The target was a DUF3055 family protein from Bacillales.

Target sequence: MEKYIVLTNKDTFQTVLENEGLEPVETYHFYFFDKLKSKYTIAKVLDDSIKIQLFEEYEGKEYVNHIGVKFFETFGTIEAAREELNEIVKASGNSEDSQHSKLVKSEDVAV

Starting nanobody sequence: AVQLQASGGGFVQPGGSLRLSCAASGFTKNNNDDNWFRQAPGKEREFVSEIKEKGSSTYYADSVKGRFTISRDNSKNTVYLQMNSLRAEDTATYYCAKEALGVVYNLEIIYWGQGTQVTVSS

A model of the two together, with the target as the first chain:
Amino acid sequence: MEKYIVLTNKDTFQTVLENEGLEPVETYHFYFFDKLKSKYTIAKVLDDSIKIQLFEEYEGKEYVNHIGVKFFETFGTIEAAREELNEIVKASGNSEDSQHSKLVKSEDVAV
Amino acid sequence: AVQLQASGGGFVQPGGSLRLSCAASGFTKNNNDDNWFRQAPGKEREFVSEIKEKGSSTYYADSVKGRFTISRDNSKNTVYLQMNSLRAEDTATYYCAKEALGVVYNLEIIYWGQGTQVTVSS
């Protein structure tokens, strides 16, 4: 059974993608009203026992956490992970506002 | 439940001032970017202002720069838009939006408030 996870990177929330238990596969850039807001990387989980390092910033302070895979939503196929990302675009507002939210696949994984 | 409640709109003469508020509740994470948008009848919704979590950096549409000020009070989970030197063209429904991580650690969701009407007329 394959397992995929979606990892988020933005200016105040950084997920460390370099992990022996993860294989990054695809990266998408999310734009909201033409501003780049976040990057989403679909990664294959090679080892369920890993912890994923997260850096969060709040009120100028940095917090570091190590979070097990069980606390993340995971997907059985890469297609299911892609579909979840597309639902974010649809759910970002009413129908008028959804035209201002888009995902753009990056040419480079993890970039 | 996650909610954004925009308030503070009203009728004002040109050159007047209003202060909009956007109160947030039900969010589990506080590392968010907050935005104001506006929409006049028959027009597309347009960006007005943003205050980012990172550095509390602020951004403004050219049409409001120097007249509007965005701010945030994290103790009240409230974002403000101080609108000065109001003009007829500022007449619109103003919406707040919050870009926040969802319940799980890995997805960002855009949340919208209901909107508050600002009418600038003599």
């Amino acid at each position: 059974m394959e397992k995929y996870i979606v990892l988020t990177n933005k200016d105040t929330f950084q997920t460390v993608l370099e992990n022996e238990g993860l294989e990054p596969v695809e990266t998408y850039h999310f734009y909201f009203f033409d501003k780049l807001k976040s990057k989403y990387t679909i990664a294959k989980v090679l080892d369920d026992s890993i912890k994923i390092q997260l850096f969060e910033e709040y009120e100028g302070k940095e917090y570091v956490n190590h979070i097990g895979v069980k606390f993340f939503e995971t997907f059985g196929t890469i297609e299911a992970a892609r579909e979840e990302l597309n639902e974010i675009v649809k759910a970002s507002g009413n129908s008028e506002d959804s035209q201002h939210s888009k995902l753009v696949k990056s040419e480079d994984v993890a970039v | 439940a996650v909610q954004l409640q925009a308030s503070g709109g009203g009728f004002v003469q040109p050159g007047g001032s209003l202060r909009l508020s956007c109160a947030a509740s039900g969010f589990t994470k506080n590392n968010n970017d907050d935005n104001w948008f506006r929409q006049a009848p028959g027009k597309e919704r347009e960006f007005v202002s943003e205050i980012k979590e990172k550095g509390s950096s602020t951004y403004y549409a050219d049409s409001v720069k120097g007249r509007f000020t965005i701010s945030r009070d994290n103790s009240k989970n409230t974002v403000y838009l101080q609108m000065n030197s109001l003009r007829a063209e500022d007449t619109a429904t103003y919406y707040c939006a919050k870009e926040a991580l969802g319940v799980v650690y890995n997805l960002e969701i855009i949340y919208w408030g209901q909107g508050t009407q600002v009418t600038v007329s003599s």

All structures and outcomes described here were computed predictions, with no binding measurements behind them.

The first mutant put serine in place of Lys54 in the binder's CDR2 (numbering runs sequentially along each chain), and it was far inferior to the starting design by the score. Lys54 had lain against the target's Asp11 and Thr12 and formed a salt bridge with its Glu57. With serine, the binder could not be placed reliably, probably because a short, neutral side chain could replace neither the reach nor the charge. The starting design remained the parent sequence.

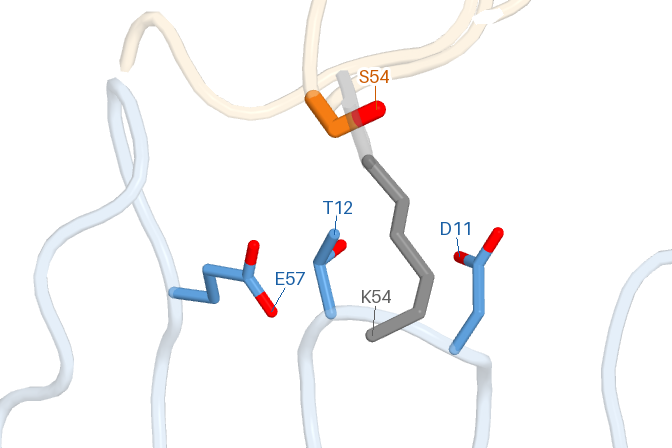
Serine (orange) in place of Lys54 (gray), overlaid on the parent's pose, with target Asp11, Thr12 and Glu57 in blue. In every panel, a dashed line is a polar contact in that particular model; the text goes by what most predictions agree on, which may be fewer bonds.

Four swaps came together next: glutamine in place of Asp33 in CDR1, asparagine in place of Glu53 in CDR2, and, in CDR3, aspartate in place of Glu99 and histidine in place of Tyr105. By the score, this mutant was far inferior. Asp33 had sat near the like-charged target Asp11, but Glu53 had hydrogen-bonded to the target's Glu59 backbone, Glu99 had paired with its Lys37, and Tyr105 had covered its Leu54, Ile67 and Phe72. No dependable pose emerged, so disturbing those contacts may have outweighed any relief from repulsion.

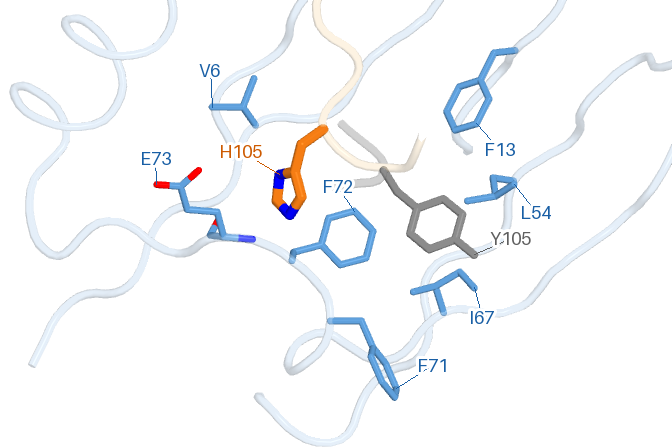
Histidine in place of Tyr105, with target residues including Leu54, Ile67, Phe72 and Glu73.

Isoleucine in place of Ser56 in CDR2 also proved far inferior by the score. The serine had made no lasting contact with the target and the mutant's placement was uncertain, so the contacts did not explain the loss.

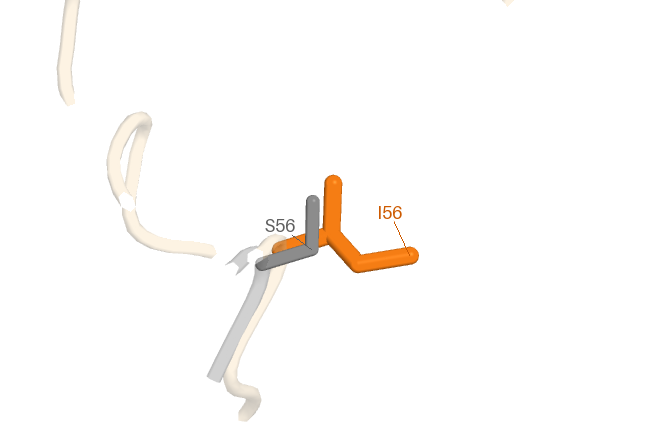
Isoleucine in place of Ser56, with no target residue near enough to draw.

Another mutant combined phenylalanine in place of Asn30 in CDR1, leucine in place of Tyr59 in CDR2, and valine in place of Leu101 with asparagine in place of Tyr105 in CDR3. It was inferior by the score. Asn30 had rested on target Tyr58 and Leu101 on target Phe13, while Tyr59 had only grazed target Lys35. Smaller side chains at 101 and 105 may have given up hydrophobic packing, but there was no trustworthy pose to confirm it.

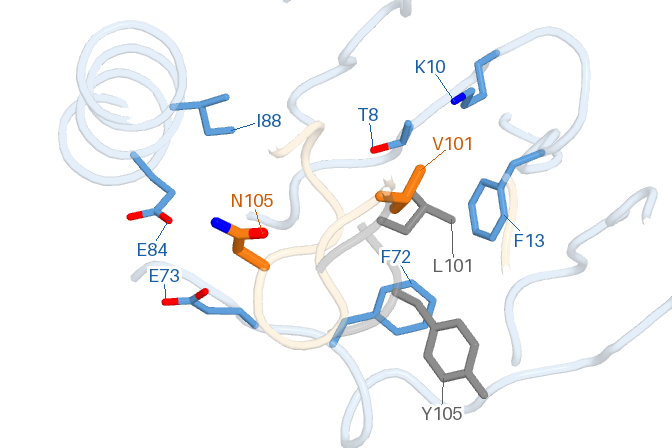
Asparagine in place of Tyr105 and valine in place of Leu101, overlaid on the parent's pose near target Lys10, Phe13 and Phe72.

Alanine in place of Lys54 was then joined to three CDR3 swaps: phenylalanine in place of Tyr105, aspartate in place of Asn106 and tyrosine in place of Leu107. The result was far inferior by the score, and its docking was unresolved. Asn106 had hydrogen-bonded to the target's Val6 and Thr8, and Leu107 had nestled against its Val6, Glu84 and Ile88. Losing the Lys54 salt bridge might have been enough, although the other swaps could have contributed.

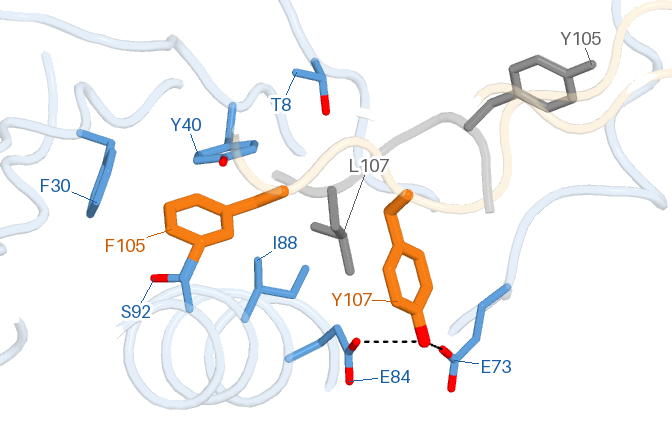
Tyrosine in place of Leu107 and phenylalanine in place of Tyr105, with target Tyr40, Glu73, Glu84 and Ile88.

Tyrosine in place of Asn106 in CDR3 was superior by the score and entered the parent sequence. The position kept its backbone hydrogen bond to target Thr8 and its contact with Phe72, while exchanging Val6 for Phe13. An aromatic ring plausibly suited those two target phenylalanines better than a small amide had. Nearby, binder Tyr105 left the target's Leu54 and Ile67 to hydrogen-bond with its Glu73. Binder Asn31 also met target Tyr58, and framework Asn74 lost its hydrogen bond to target Glu59.

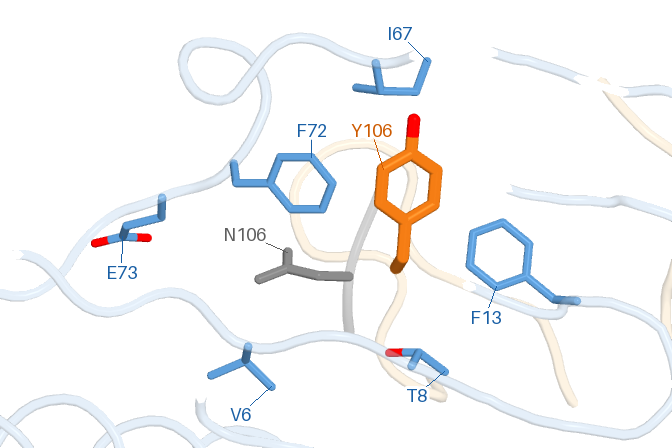
Tyrosine in place of Asn106, with target Val6, Thr8, Phe13 and Phe72.

With arginine in place of the neighboring Tyr105, the mutant was superior by the score to this new parent sequence, and the swap was carried forward. Arginine still lay against target Glu73 but made a salt bridge where tyrosine had made a hydrogen bond. A positive charge likely suited this acidic part of the surface. Binder Leu107 gained contact with target Glu84, while binder Glu108 lost its packing against target Lys10 but kept the salt bridge.

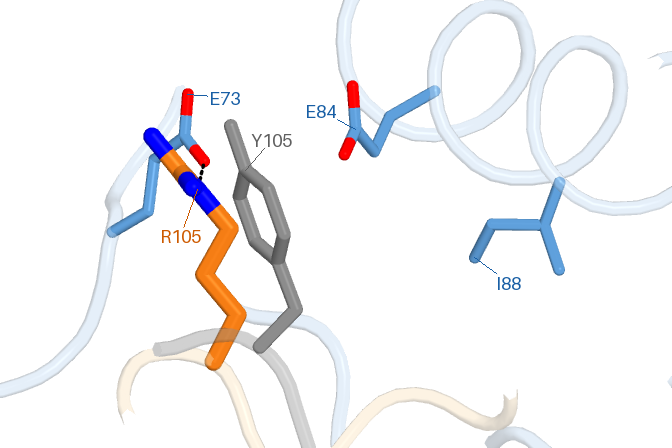
Arginine in place of Tyr105, with target Glu73, Glu84 and Ile88.

Leucine in place of Val104 in CDR3 gave a mutant far inferior by the score. Valine had no consistent partner on the target, and the mutant found no convincing pose. The contacts offered no explanation, though an effect on loop shape was possible.

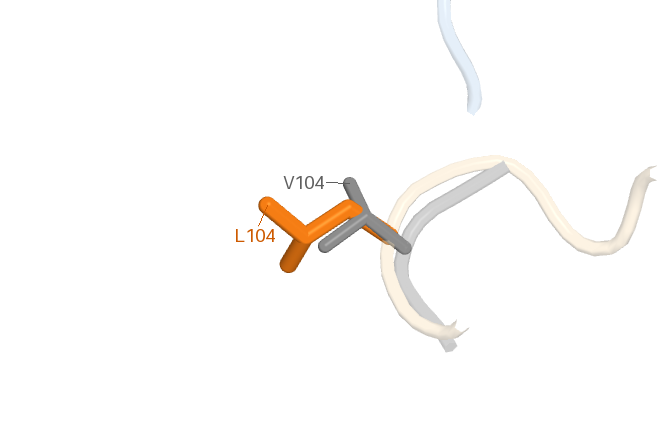
Leucine in place of Val104, with no target residue within drawing range.

The next mutant carried tryptophan in place of Asn31 in CDR1, histidine in place of Lys54, asparagine in place of Arg105 and glutamine in place of Tyr106. By the score it was far inferior to the parent sequence. It removed the charges that had paired with target Glu57 and Glu73 and the ring that had met target Phe13, Leu54 and Phe72, while adding bulk beside target Tyr58. Any of these could have accounted for its uncertain placement.

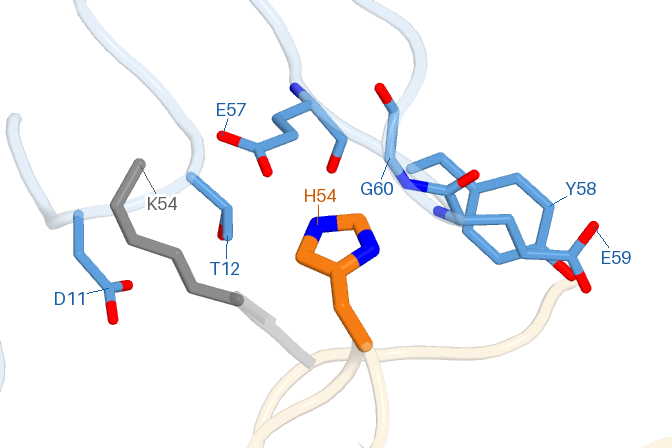
Histidine in place of Lys54, overlaid on the parent's pose, with target Asp11, Thr12 and Glu57.

Asparagine in place of Glu53, lysine in place of Arg105, aspartate in place of Leu107 and phenylalanine in place of Glu108 were together far inferior by the score. The binder shifted. Position 53 let go of target Thr12, Tyr58 and Glu59, Lys105 did not retain the bridge to target Glu73, and Asp107 gave up leucine's packing against target Tyr40, Glu84 and Ile88, perhaps repelled by that glutamate. Phe108 lay against the target's Phe30, Phe32 and Lys37 but lacked the salt bridge to its Lys10 and the backbone hydrogen bond to its Tyr40. Binder Leu101 and Tyr106 also came off target Phe13, and the new contacts apparently did not compensate.

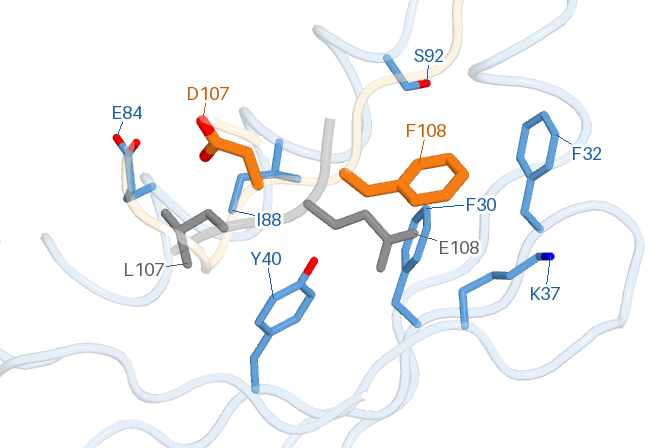
Phenylalanine in place of Glu108 and aspartate in place of Leu107, with target Phe30, Phe32, Tyr40 and Glu84.

Threonine in place of Ile110, late in CDR3, was far inferior by the score. Isoleucine had touched target Phe32 and Ser92, and the mutant had no well-defined pose. A smaller, more polar side chain may have covered the phenylalanine ring less well.

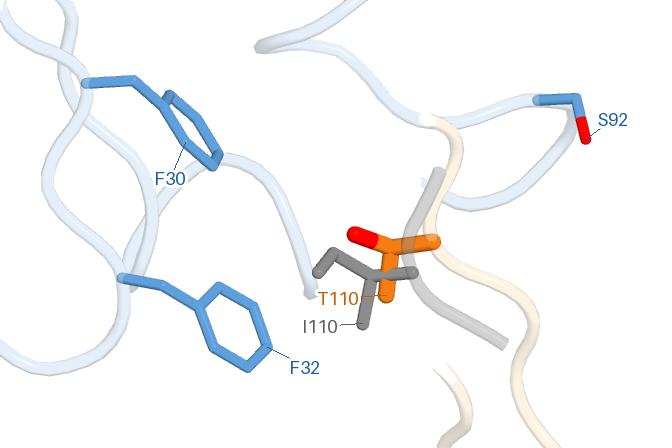
Threonine in place of Ile110, with target Phe30, Phe32 and Ser92.

Serine in place of Lys54 recurred, now in the parent sequence carrying Arg105 and Tyr106, and was again far inferior by the score. Lysine had still held target Asp11, Thr12 and Glu57, and without it the placement became unreliable. The CDR3 gains seemingly had not made this CDR2 contact dispensable.

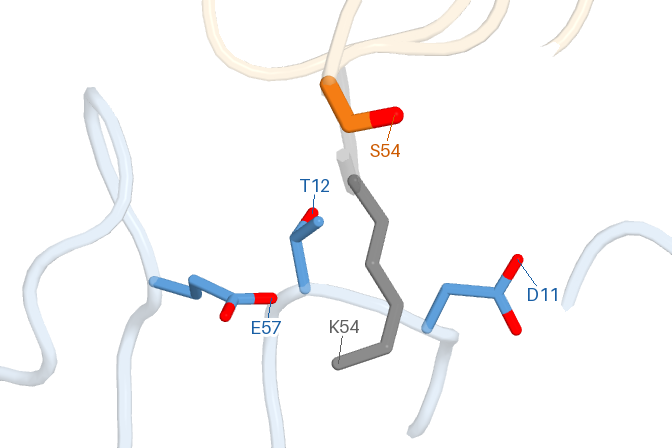
Serine in place of Lys54, beside target Asp11, Thr12 and Glu57.

A mutant with only valine in place of Ile110 came out far inferior by the score. It could not be docked with confidence, although valine preserved the hydrophobic, branched character that had faced target Phe32 and Ser92. Taken with threonine, this suggested that side-chain size mattered in this parent sequence.

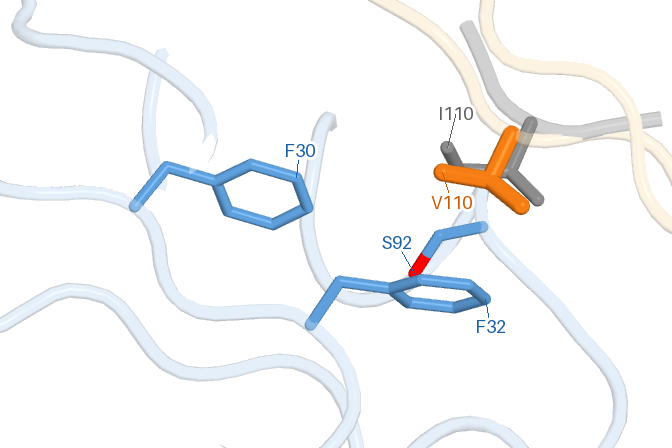
Valine in place of Ile110, with target Phe30, Phe32 and Ser92.

Proline in place of Glu108 in CDR3 was inferior by the score. Glutamate had supplied a salt bridge to the target's Lys10, packing against its Phe30 and a backbone hydrogen bond to its Tyr40. Proline, which has neither a charge nor a backbone NH, simply rested against target Thr8 and Tyr40. New salt bridges from binder Asp33 and Arg45 to target Lys37 and Glu96, respectively, may have softened the loss.

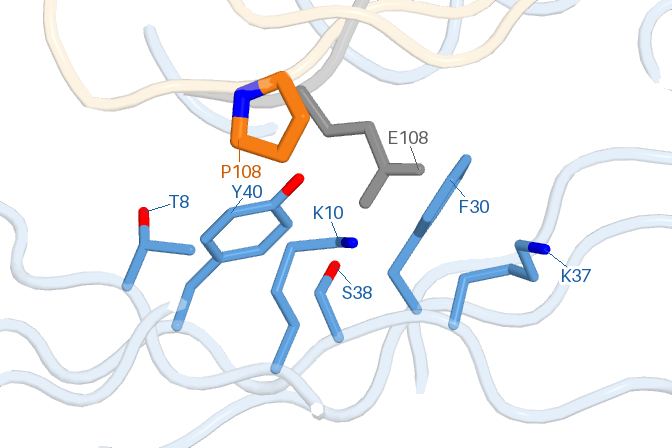
Proline in place of Glu108, with target Thr8, Lys10, Phe30 and Tyr40.

Tyrosine in place of both Lys29 and Asn31 in CDR1 came with leucine in place of Val104 and lysine in place of Leu107. This combination was far inferior by the score and yielded no credible pose. It removed the salt bridge from Lys29 to target Glu56 and put a charge where Leu107 had met target Tyr40 and Ile88. Since the swap at 104 had been very costly alone, the others could not be judged.

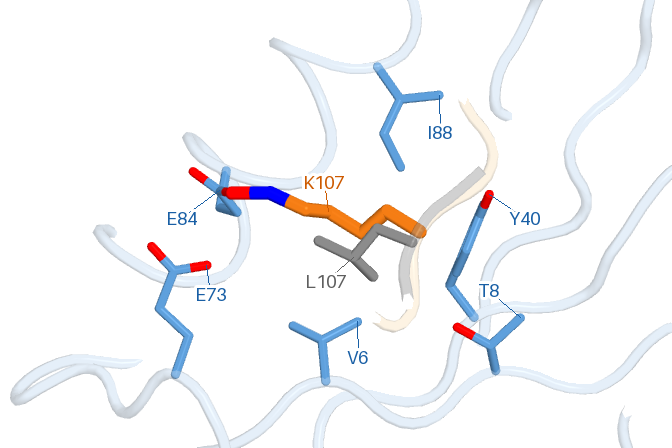
Lysine in place of Leu107, with target Tyr40, Glu84 and Ile88.

Phenylalanine in place of Tyr59, leucine in place of Glu99, phenylalanine in place of Tyr106 and valine in place of Ile110 made a mutant superior by the score, and all four were kept. Phe59 lost a marginal contact with target Lys35. Leu99 stayed against target Phe32 and Lys37 without the salt bridge, perhaps suiting the ring and the lysine's hydrocarbon stem. Phe106 retained target Thr8, Phe13 and Phe72 but not Leu54, Val110 retained target Phe32 but not Ser92, and binder Glu108 packed against target Lys10 again. No single swap could be credited, but valine's earlier failure alone implied that its effect depended on the accompanying changes.

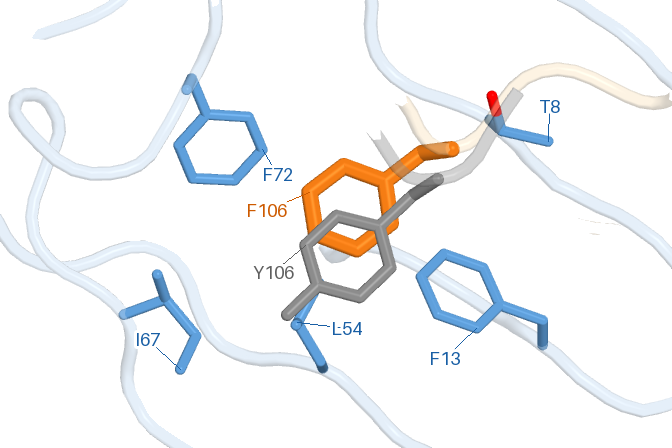
Phenylalanine in place of Tyr106, with target Thr8, Phe13 and Phe72.

That mutant was the best overall, far superior to the starting design by the score, with a moderately confident predicted interface. It differed from the start by Phe59, Leu99, Arg105, Phe106 and Val110.

Final sequence: AVQLQASGGGFVQPGGSLRLSCAASGFTKNNNDDNWFRQAPGKEREFVSEIKEKGSSTFYADSVKGRFTISRDNSKNTVYLQMNSLRAEDTATYYCAKLALGVVRFLEIVYWGQGTQVTVSS

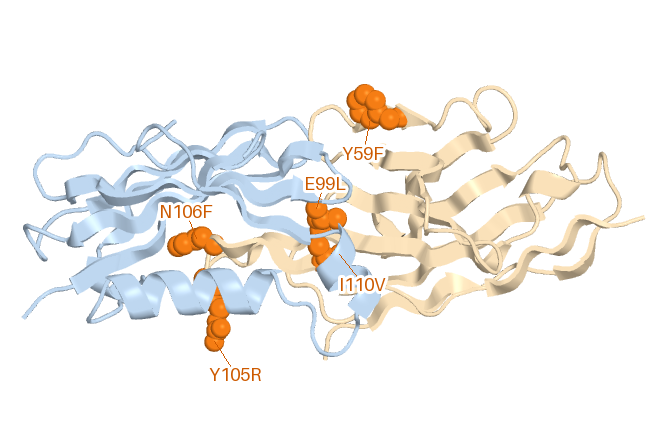
The whole final complex, with the target pale blue, the binder pale orange and side chains changed from the start as orange spheres.

The predictions favored a binder whose CDR3 combined hydrophobic packing with well-placed charges. That meant an aromatic ring at 106 for target Phe13 and Phe72, and arginine at 105 for a target glutamate, first Glu73 and, in the final model, Glu84. Glutamate at 108 served target Lys10 while keeping the backbone hydrogen bond to Tyr40. Aliphatic side chains at 99 and 110 met target Phe32, leucine at 101 met target Phe13, and leucine at 107 met target Tyr40 and Ile88.

Outside CDR3, the predictions most clearly favored lysine at 54, paired with target Glu57. The best design also kept Lys29 on target Glu56 and Glu53 on target Thr12 and Glu59. Other contacts persisted without being tested: binder Glu50 with target Lys35 and Lys37, binder Lys52 with target Asp11, and framework Phe37 and Trp112 over target Phe32 and Phe33.

The changes to avoid, by these predictions, were serine at 54, proline at 108, a smaller side chain at 110 on its own, and isoleucine at 56 or leucine at 104, even though neither of those two positions had steadily touched the target. Charged residues at 107 were disfavored too, though only ever in combination with other swaps.